User: An arginine on one of the target's helices meets two acidic side chains of a nanobody. The target is a DUF4288 domain-containing protein from Gammaproteobacteria, possibly just one domain of it.

Target: MLGLVKGNDQTIGFVYYCLLCGVINMDEVNRWAEKVIGENEVSDLPDYIFDLIDFKGEVTELRRLIGLFPSWECTKAQDRAVCGIAVKRGEKLSQDDVSFNEEQALEALKKHPEIEKLFRETFPFIDL

Starting nanobody: QVQLQESGGGLVQAGGSLRLSCAASGNISGFLASGWYRQAPGKEREFVASILRFGRTNYADSVKGRFTISRDNAKNTVYLQMNSLKPEDTAVYYCAVEIPGGSSSEDDLDYWGQGTQVTVSS

Predicted complex (target, then binder):
């Protein structure tokens, strides 16, 4: 179960969520696509994965390239935990964008180890 | 359910300025990403500007230095300040947003506005 297609899109959904949040950048999406290609048979992969290895367009254009509406469902606490990963990676939280501070985001990450596990499994090439 | 309404478009002479607003209504707690796009008659829709959750902005090369994207999360509103307008900026401008907590793949996420016309006369 790769999680890359309509009806089973949790993996691409998480990647897209992390990109929109600014937790990862486009170069890291490119690297993720390379990992996916290296771990799987070409015939098992949707076409957009191969386009992602060198995509340099704007993040908000990515949905058109993917050809589906990827989503990753999460609770508010899990969303806060994702922001905790962003803080660990050096992001500054804008109080205009979130109702919590960096300390609260890091605490949420500690309380939701499934989020850190998912991130490390998805992006093993990122030193978190 | 989220609805977007653009405003602030109109007719302006070349060199002038306009400020577009995109007000979101519905039960939302902020944006993952916000962007502005435009479509001129007979052309494909093109990216103009985006602002991500933590403030990173991106601009199309054709508008860099002239346009500024911003937002006011207390009002759930995204803005596009357009300065030094040129006739080639004439288009319908659309805002689009993504929100935290995500829709499933079964939702048409298309949180897009209806568009607002910007016309720049020479």
């Amino acid at each position: 179960m790769l999680g890359l297609v309509k009806g089973n899109d949790q993996t691409i959904g998480f990647v897209y969520y992390c990109l929109l949040c600014g937790v990862i950048n486009m170069d890291e999406v490119n690297r993720w696509a390379e990992k996916v290609i290296g771990e799987n048979e070409v015939s098992d992969l949707p076409d957009y994965i191969f386009d992602l290895i060198d995509f340099k367009g704007e993040v908000t254009e990515l949905r058109r390239l993917i050809g589906l509406f990827p989503s990753w469902e999460c609770t508010k606490a899990q969303d806060r935990a994702v922001c905790g990963i962003a803080v660990k990676r050096g992001e500054k939280l804008s109080q205009d964008d979130v109702s919590f501070n960096e300390e609260q985001a890091l605490e949420a990450l500690k309380k939701h180890p499934e989020i850190e596990k998912l991130f490390r499994e998805t992006f093993p090439f990122i030193d978190l | 359910q989220v609805q977007l309404q653009e405003s602030g478009g109109g007719l302006v002479q070349a060199g002038g300025s306009l400020r577009l607003s995109c007000a979101a209504s519905g039960n939302i707690s902020g944006f993952l990403a916000s962007g502005w796009y435009r479509q001129a008659p007979g052309k494909e829709r093109e990216f103009v500007a985006s602002i991500l959750r933590f403030g990173r902005t991106n601009y199309a090369d054709s508008v860099k230095g002239r346009f500024t994207i911003s937002r006011d999360n207390a009002k759930n509103t995204v803005y596009l300040q357009m300065n030094s307008l040129k006739p080639e900026d004439t288009a319908v401008y659309y805002c689009a947003v993504e929100i935290p907590g995500g829709s499933s793949s079964e939702d048409d996420l298309d949180y897009w506005g209806q568009g607002t016309q910007v016309t720049v006369s020479s």

How do they fit together?

Model: All structures and binding effects here are predicted by computation, not measured. Numbering runs sequentially along each chain, without an antibody scheme. That arginine is target R63, paired with binder E98 and D110 in CDR3. The binder's CDR1 rests on target Y17 and L20, while CDR2 reaches C21, C83, A86 and L93, with acidic D79 and E91 nearby. Each variant mutates the incumbent, the best binder so far.

User: What happens with F54->R and G101->F together?

Model: In CDR2, F54 lies against target C21, C83, A86, E91 and L93. In CDR3, G101 makes a backbone hydrogen bond to target Y17. The variant ranks lower and is dropped. Its position on the target is too uncertain to read contacts from, and neither mutation can be singled out.

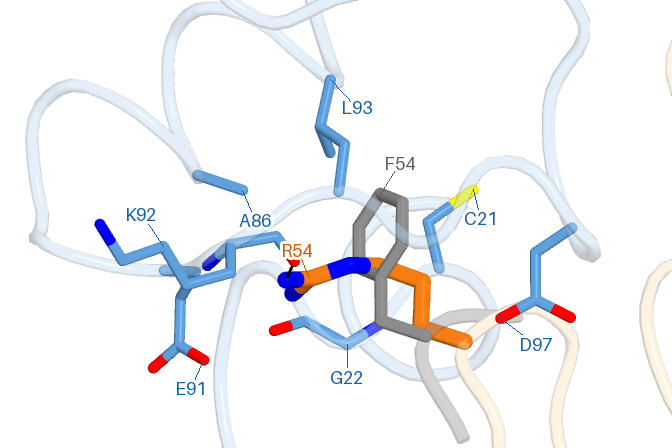
F54->R near target C21, E91 and L93, with the old side chain gray, the new one orange and target residues blue. Dashes in these pictures mark polar contacts in a single prediction; only those that persist from model to model count as bonds in the text.

User: And G101->S alone?

Model: This changes only the glycine bonded to target Y17. It is predicted to impair binding, so the starting design stays. Again no reliable pose emerges, leaving the cause open.

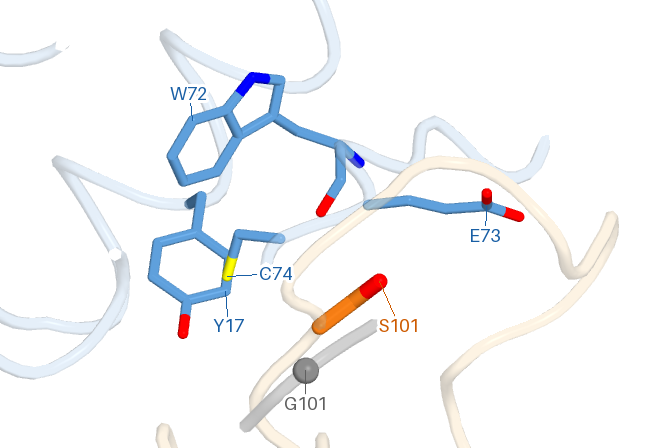
G101->S laid onto the earlier design's pose, near target Y17, W72, E73 and C74.

User: How about F54->L with G102->Y?

Model: F54 occupies the mostly nonpolar patch around target C21, and CDR3's G102 grazes target W72 and E73. The modelled interaction gets stronger, and both mutations enter the incumbent. L54 keeps contact with target C21 and L93, and binder R53 gains a backbone hydrogen bond to target L20. Y102 has no consistent partner in this model. Leucine may fit the patch more comfortably, but the credit belongs to the pair.

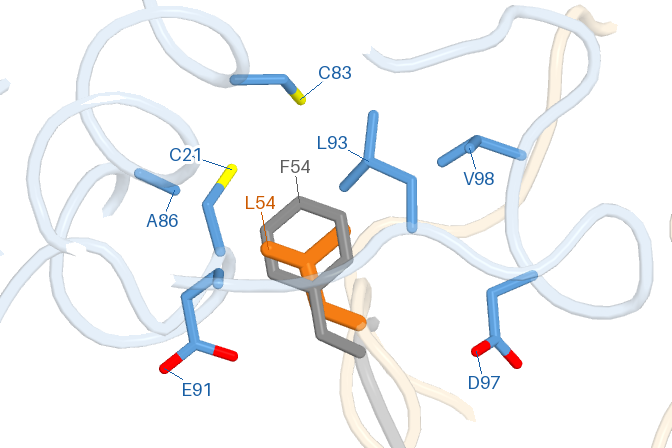
F54->L among target C21, C83, A86 and L93.

User: What does S104->A do?

Model: S104, in CDR3, has no stable contact with the target. The ranking is essentially unchanged, and serine stays. Alanine only brushes target E73, so little seems gained or lost.

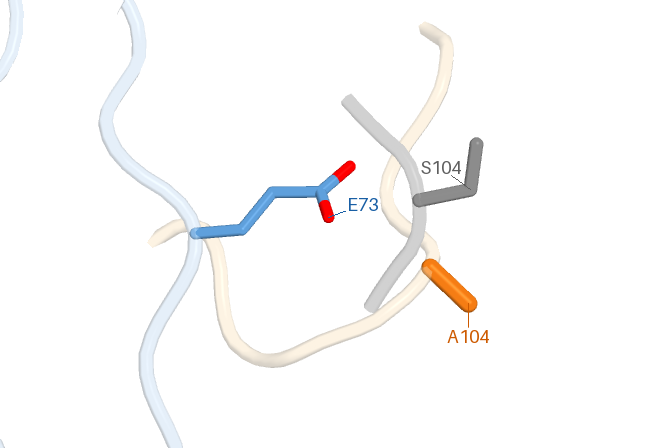
S104->A beside target E73.

User: And A33->Y, in CDR1?

Model: A33 just reaches target L20. The mutation is predicted to strengthen binding and is carried forward. Tyrosine lies against target L20, V59 and T60, probably covering nonpolar surface that alanine is too short to bury.

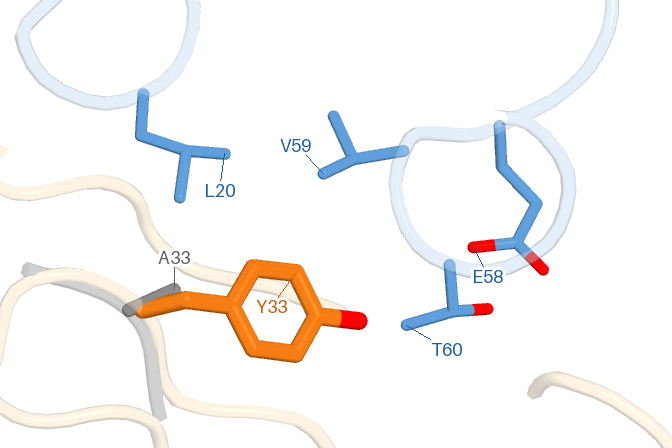
A33->Y with target L20, E58, V59 and T60.

User: What about P100->D?

Model: CDR3's P100 lightly touches target Y17. This variant ranks lower, so proline remains. The aspartate sits close to target D79, and repulsion between the two negative charges is a likely cost.

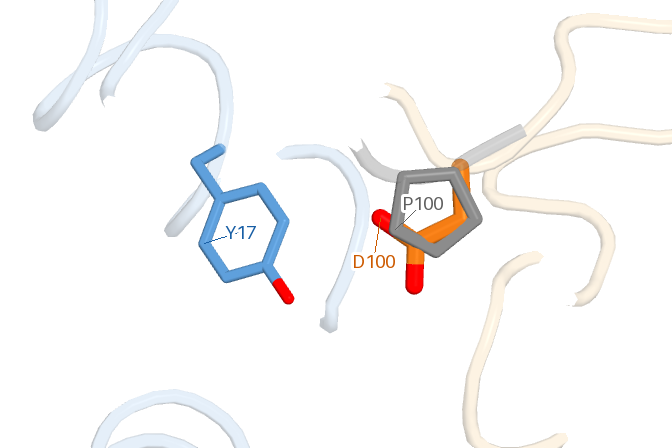
P100->D next to target Y17.

User: How does D107->N fare?

Model: D107, also in CDR3, has no regular target partner. Predicted binding holds level, and the incumbent stands. Asparagine finds no partner either, suggesting that this charge matters little.

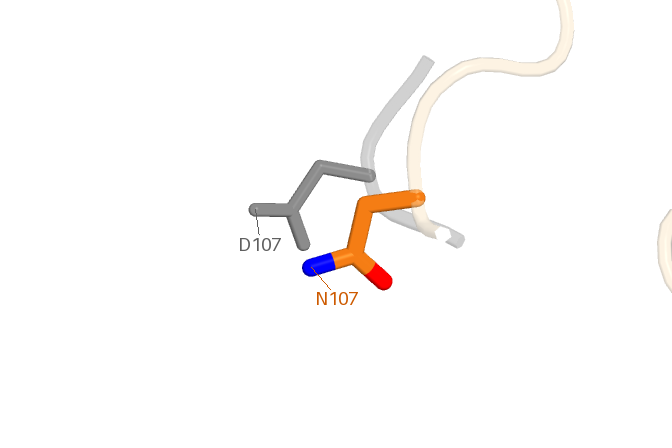
D107->N, with no target residue close enough to draw.

User: Take L54->R with L109->Y.

Model: L54 contacts target C21, C83, E91 and L93, and CDR3's L109 leans on target F69. The modelled interaction gets much weaker, and both are discarded. R54 forms a salt bridge with target E91, and Y109 hydrogen-bonds to target E73. However, R54 leaves C83 and L93, binder R56 loses its own bridge to E91, and binder Y33 and R53 lose contacts with target L20. The new polar contacts may not repay those losses, though the two mutations share the result.

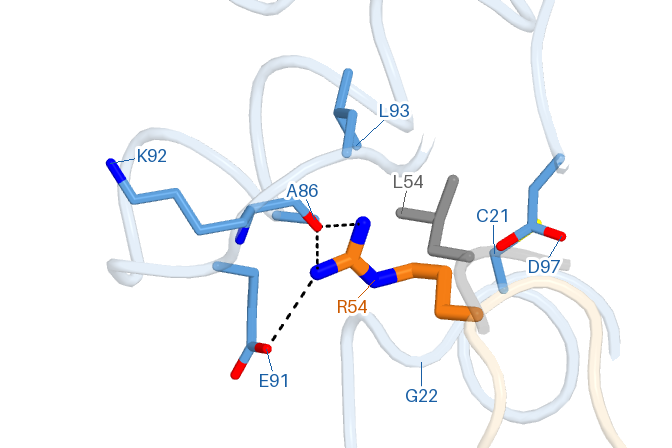
L54->R near target C21, G22, E91, K92 and L93.

User: What about L54->A with G55->I?

Model: L54 has those same four partners, while its neighbour G55 skims target D97. The pair ranks far lower and is set aside. A54 only grazes target L20, C21 and G22, and I55 rests on target S94. Alanine probably leaves the patch underfilled, but replacing glycine could also strain the loop.

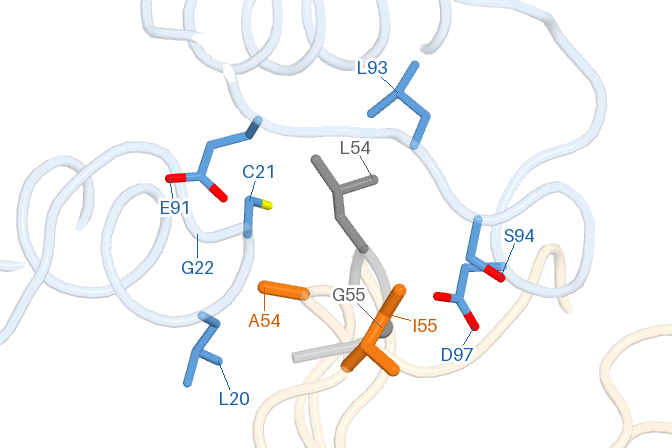
L54->A and G55->I near target C21, L93, S94 and D97.

User: What comes of G101->R?

Model: In the incumbent, G101 makes only glancing contact with target W72, E73 and C74. Arginine is predicted to improve binding and is kept. It lies along target S71 and E73, hydrogen-bonds to S71 and pairs backbone to backbone with C74. Binder S104 also gains a backbone hydrogen bond to E73. The long polar side chain may help anchor CDR3 on this target loop. Serine was tested before binder positions 33, 54 and 102 changed, so the comparison is imperfect.

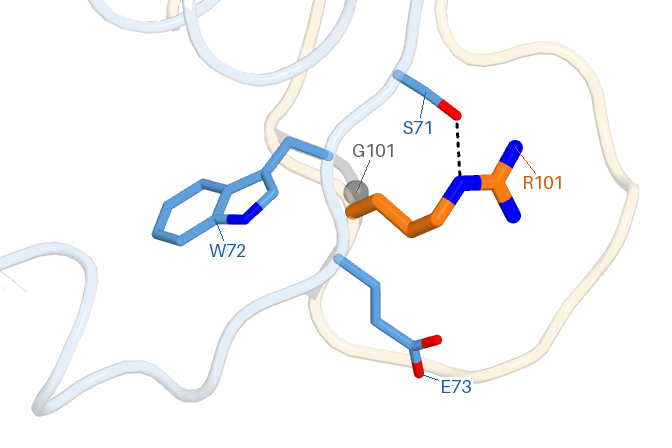
G101->R beside target S71, W72 and E73.

User: And P100->I with D110->F?

Model: P100 brushes target Y17, while D110 bridges to target R63 and touches F69. This variant ranks higher and becomes the incumbent. I100 packs against target Y17, F110 lies against target T60 and R63, and binder D108 takes up a salt bridge with R63. The binder seems to gain nonpolar contact while still balancing the arginine's charge, although neither mutation is tested alone.

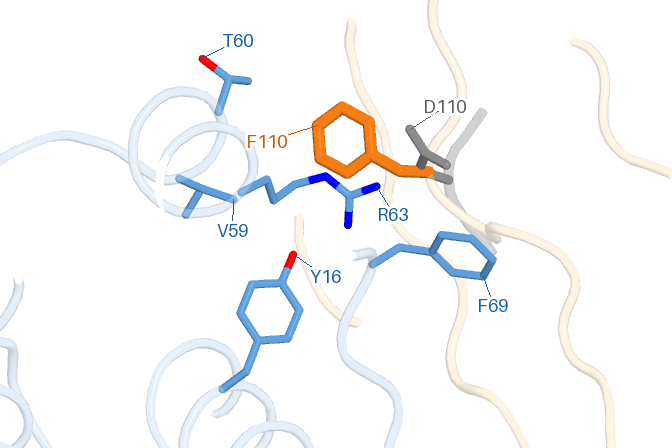
D110->F among target Y16, T60, R63 and F69.

User: What does L52->F change?

Model: L52, in CDR2, sits against target L20. The ranking barely moves, so leucine is retained. Phenylalanine reaches target L19 and V59 as well, but the wider contact brings no predicted benefit.

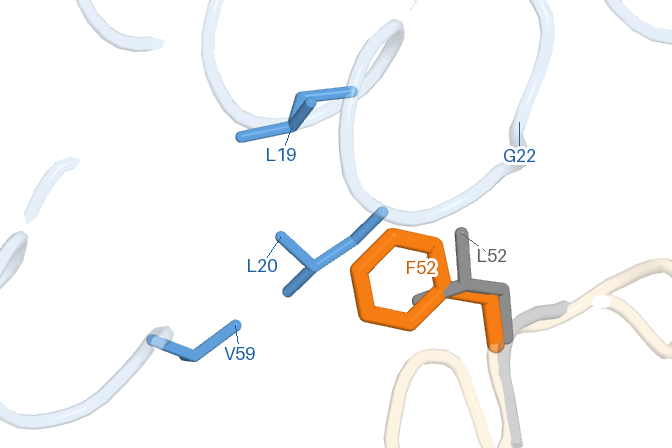
L52->F with target L19, L20, G22 and V59.

User: How about Y33->L with R53->G?

Model: Y33 covers target L20 and V59. R53 bonds to the backbone of target L20, rests on C21 and forms a salt bridge with D79. Together the mutations are predicted to weaken binding, and neither is kept. L33 retains both partners and G53 retains the backbone bond, but the C21 packing and D79 bridge disappear. That points to losing the arginine, without clearing the smaller residue at 33.

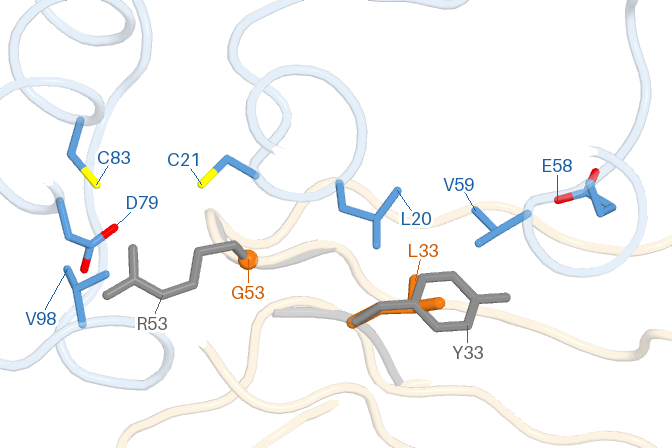
Y33->L and R53->G near target L20, C21, V59 and D79.

User: And Y33->R with D107->Y?

Model: Y33 again starts on target L20 and V59, and D107 just grazes target F69. Predicted binding is greatly impaired, so the incumbent stays. R33 keeps the tyrosine's partners but brings positive charge close to target R63, and binder Y37 loses its packing on target E58 and T60. Y107 finds no lasting contact. Repulsion on a largely nonpolar surface is a plausible cause, though Y107 may contribute.

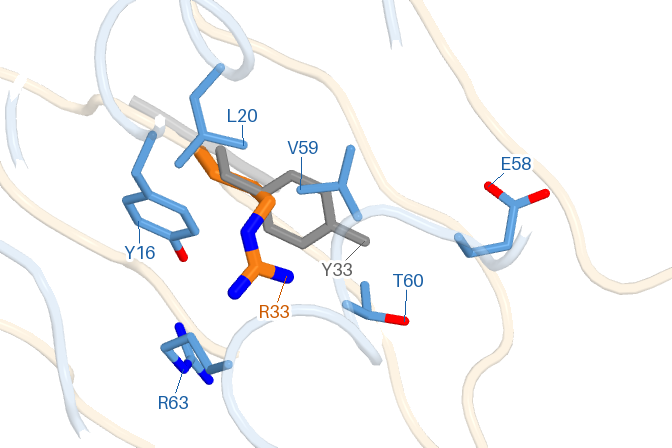
Y33->R near target L20, V59, T60 and R63.

User: What happens with Y102->I?

Model: In the incumbent, Y102 now lies along target C74, T75, K76 and D79 and hydrogen-bonds to D79. The variant ranks about the same, and tyrosine stays. Isoleucine touches only T75 and K76, while binder R101 regains hydrogen bonds to target S71 and C74. Either the bond to D79 is dispensable or its loss is offset.

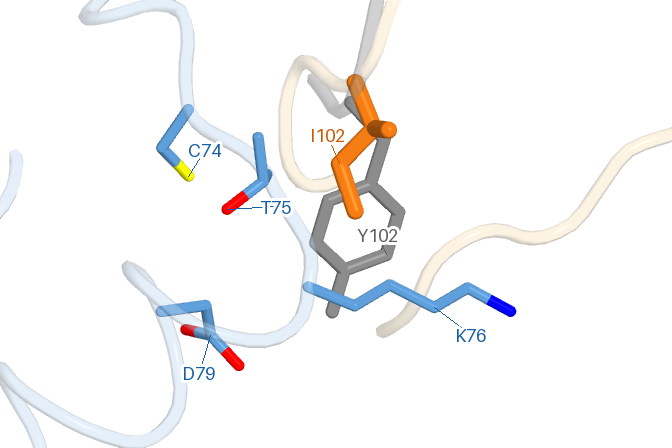
Y102->I beside target C74, T75, K76 and D79.

User: Which design comes out best overall, and what does this target want?

Model: The best carries A33->Y, F54->L, P100->I, G101->R, G102->Y and D110->F. It ranks far higher than the start, with a confidently predicted interface.

Final nanobody: QVQLQESGGGLVQAGGSLRLSCAASGNISGFLYSGWYRQAPGKEREFVASILRLGRTNYADSVKGRFTISRDNAKNTVYLQMNSLKPEDTAVYYCAVEIIRYSSSEDDLFYWGQGTQVTVSS

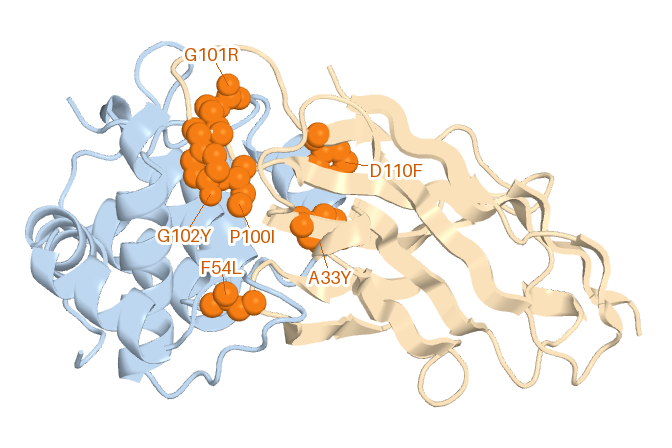
The final complex, target pale blue and binder pale orange, with side chains that differ from the start as orange spheres.

Model: The predictions favor nonpolar cover over target Y17, L20 and V59, supplied by binder L32, Y33, L52 and I100. They also favor a long polar side chain at binder 101, arginine, against the target loop around S71. Tyrosine at 33 and arginine at 101 have the clearest support, since each ranks higher as a single mutation. Leucine at binder 54, facing target C83 and L93, and I100 and F110, the latter on target T60 and R63, are supported only in paired changes.

Around this packing, the favored design matches charges: binder R53, R56 and R71 meet target D79, E91 and D97, and binder E98 and D108 meet target R63. Binder positions 52, 102, 104 and 107 tolerate the single substitutions tested.

The predictions disfavor aspartate at binder 100, near target D79, and serine at 101 in the starting design. With less certainty, because these come in pairs, they also argue against arginine at 33, arginine or alanine at 54, and stripping the side chain from R53.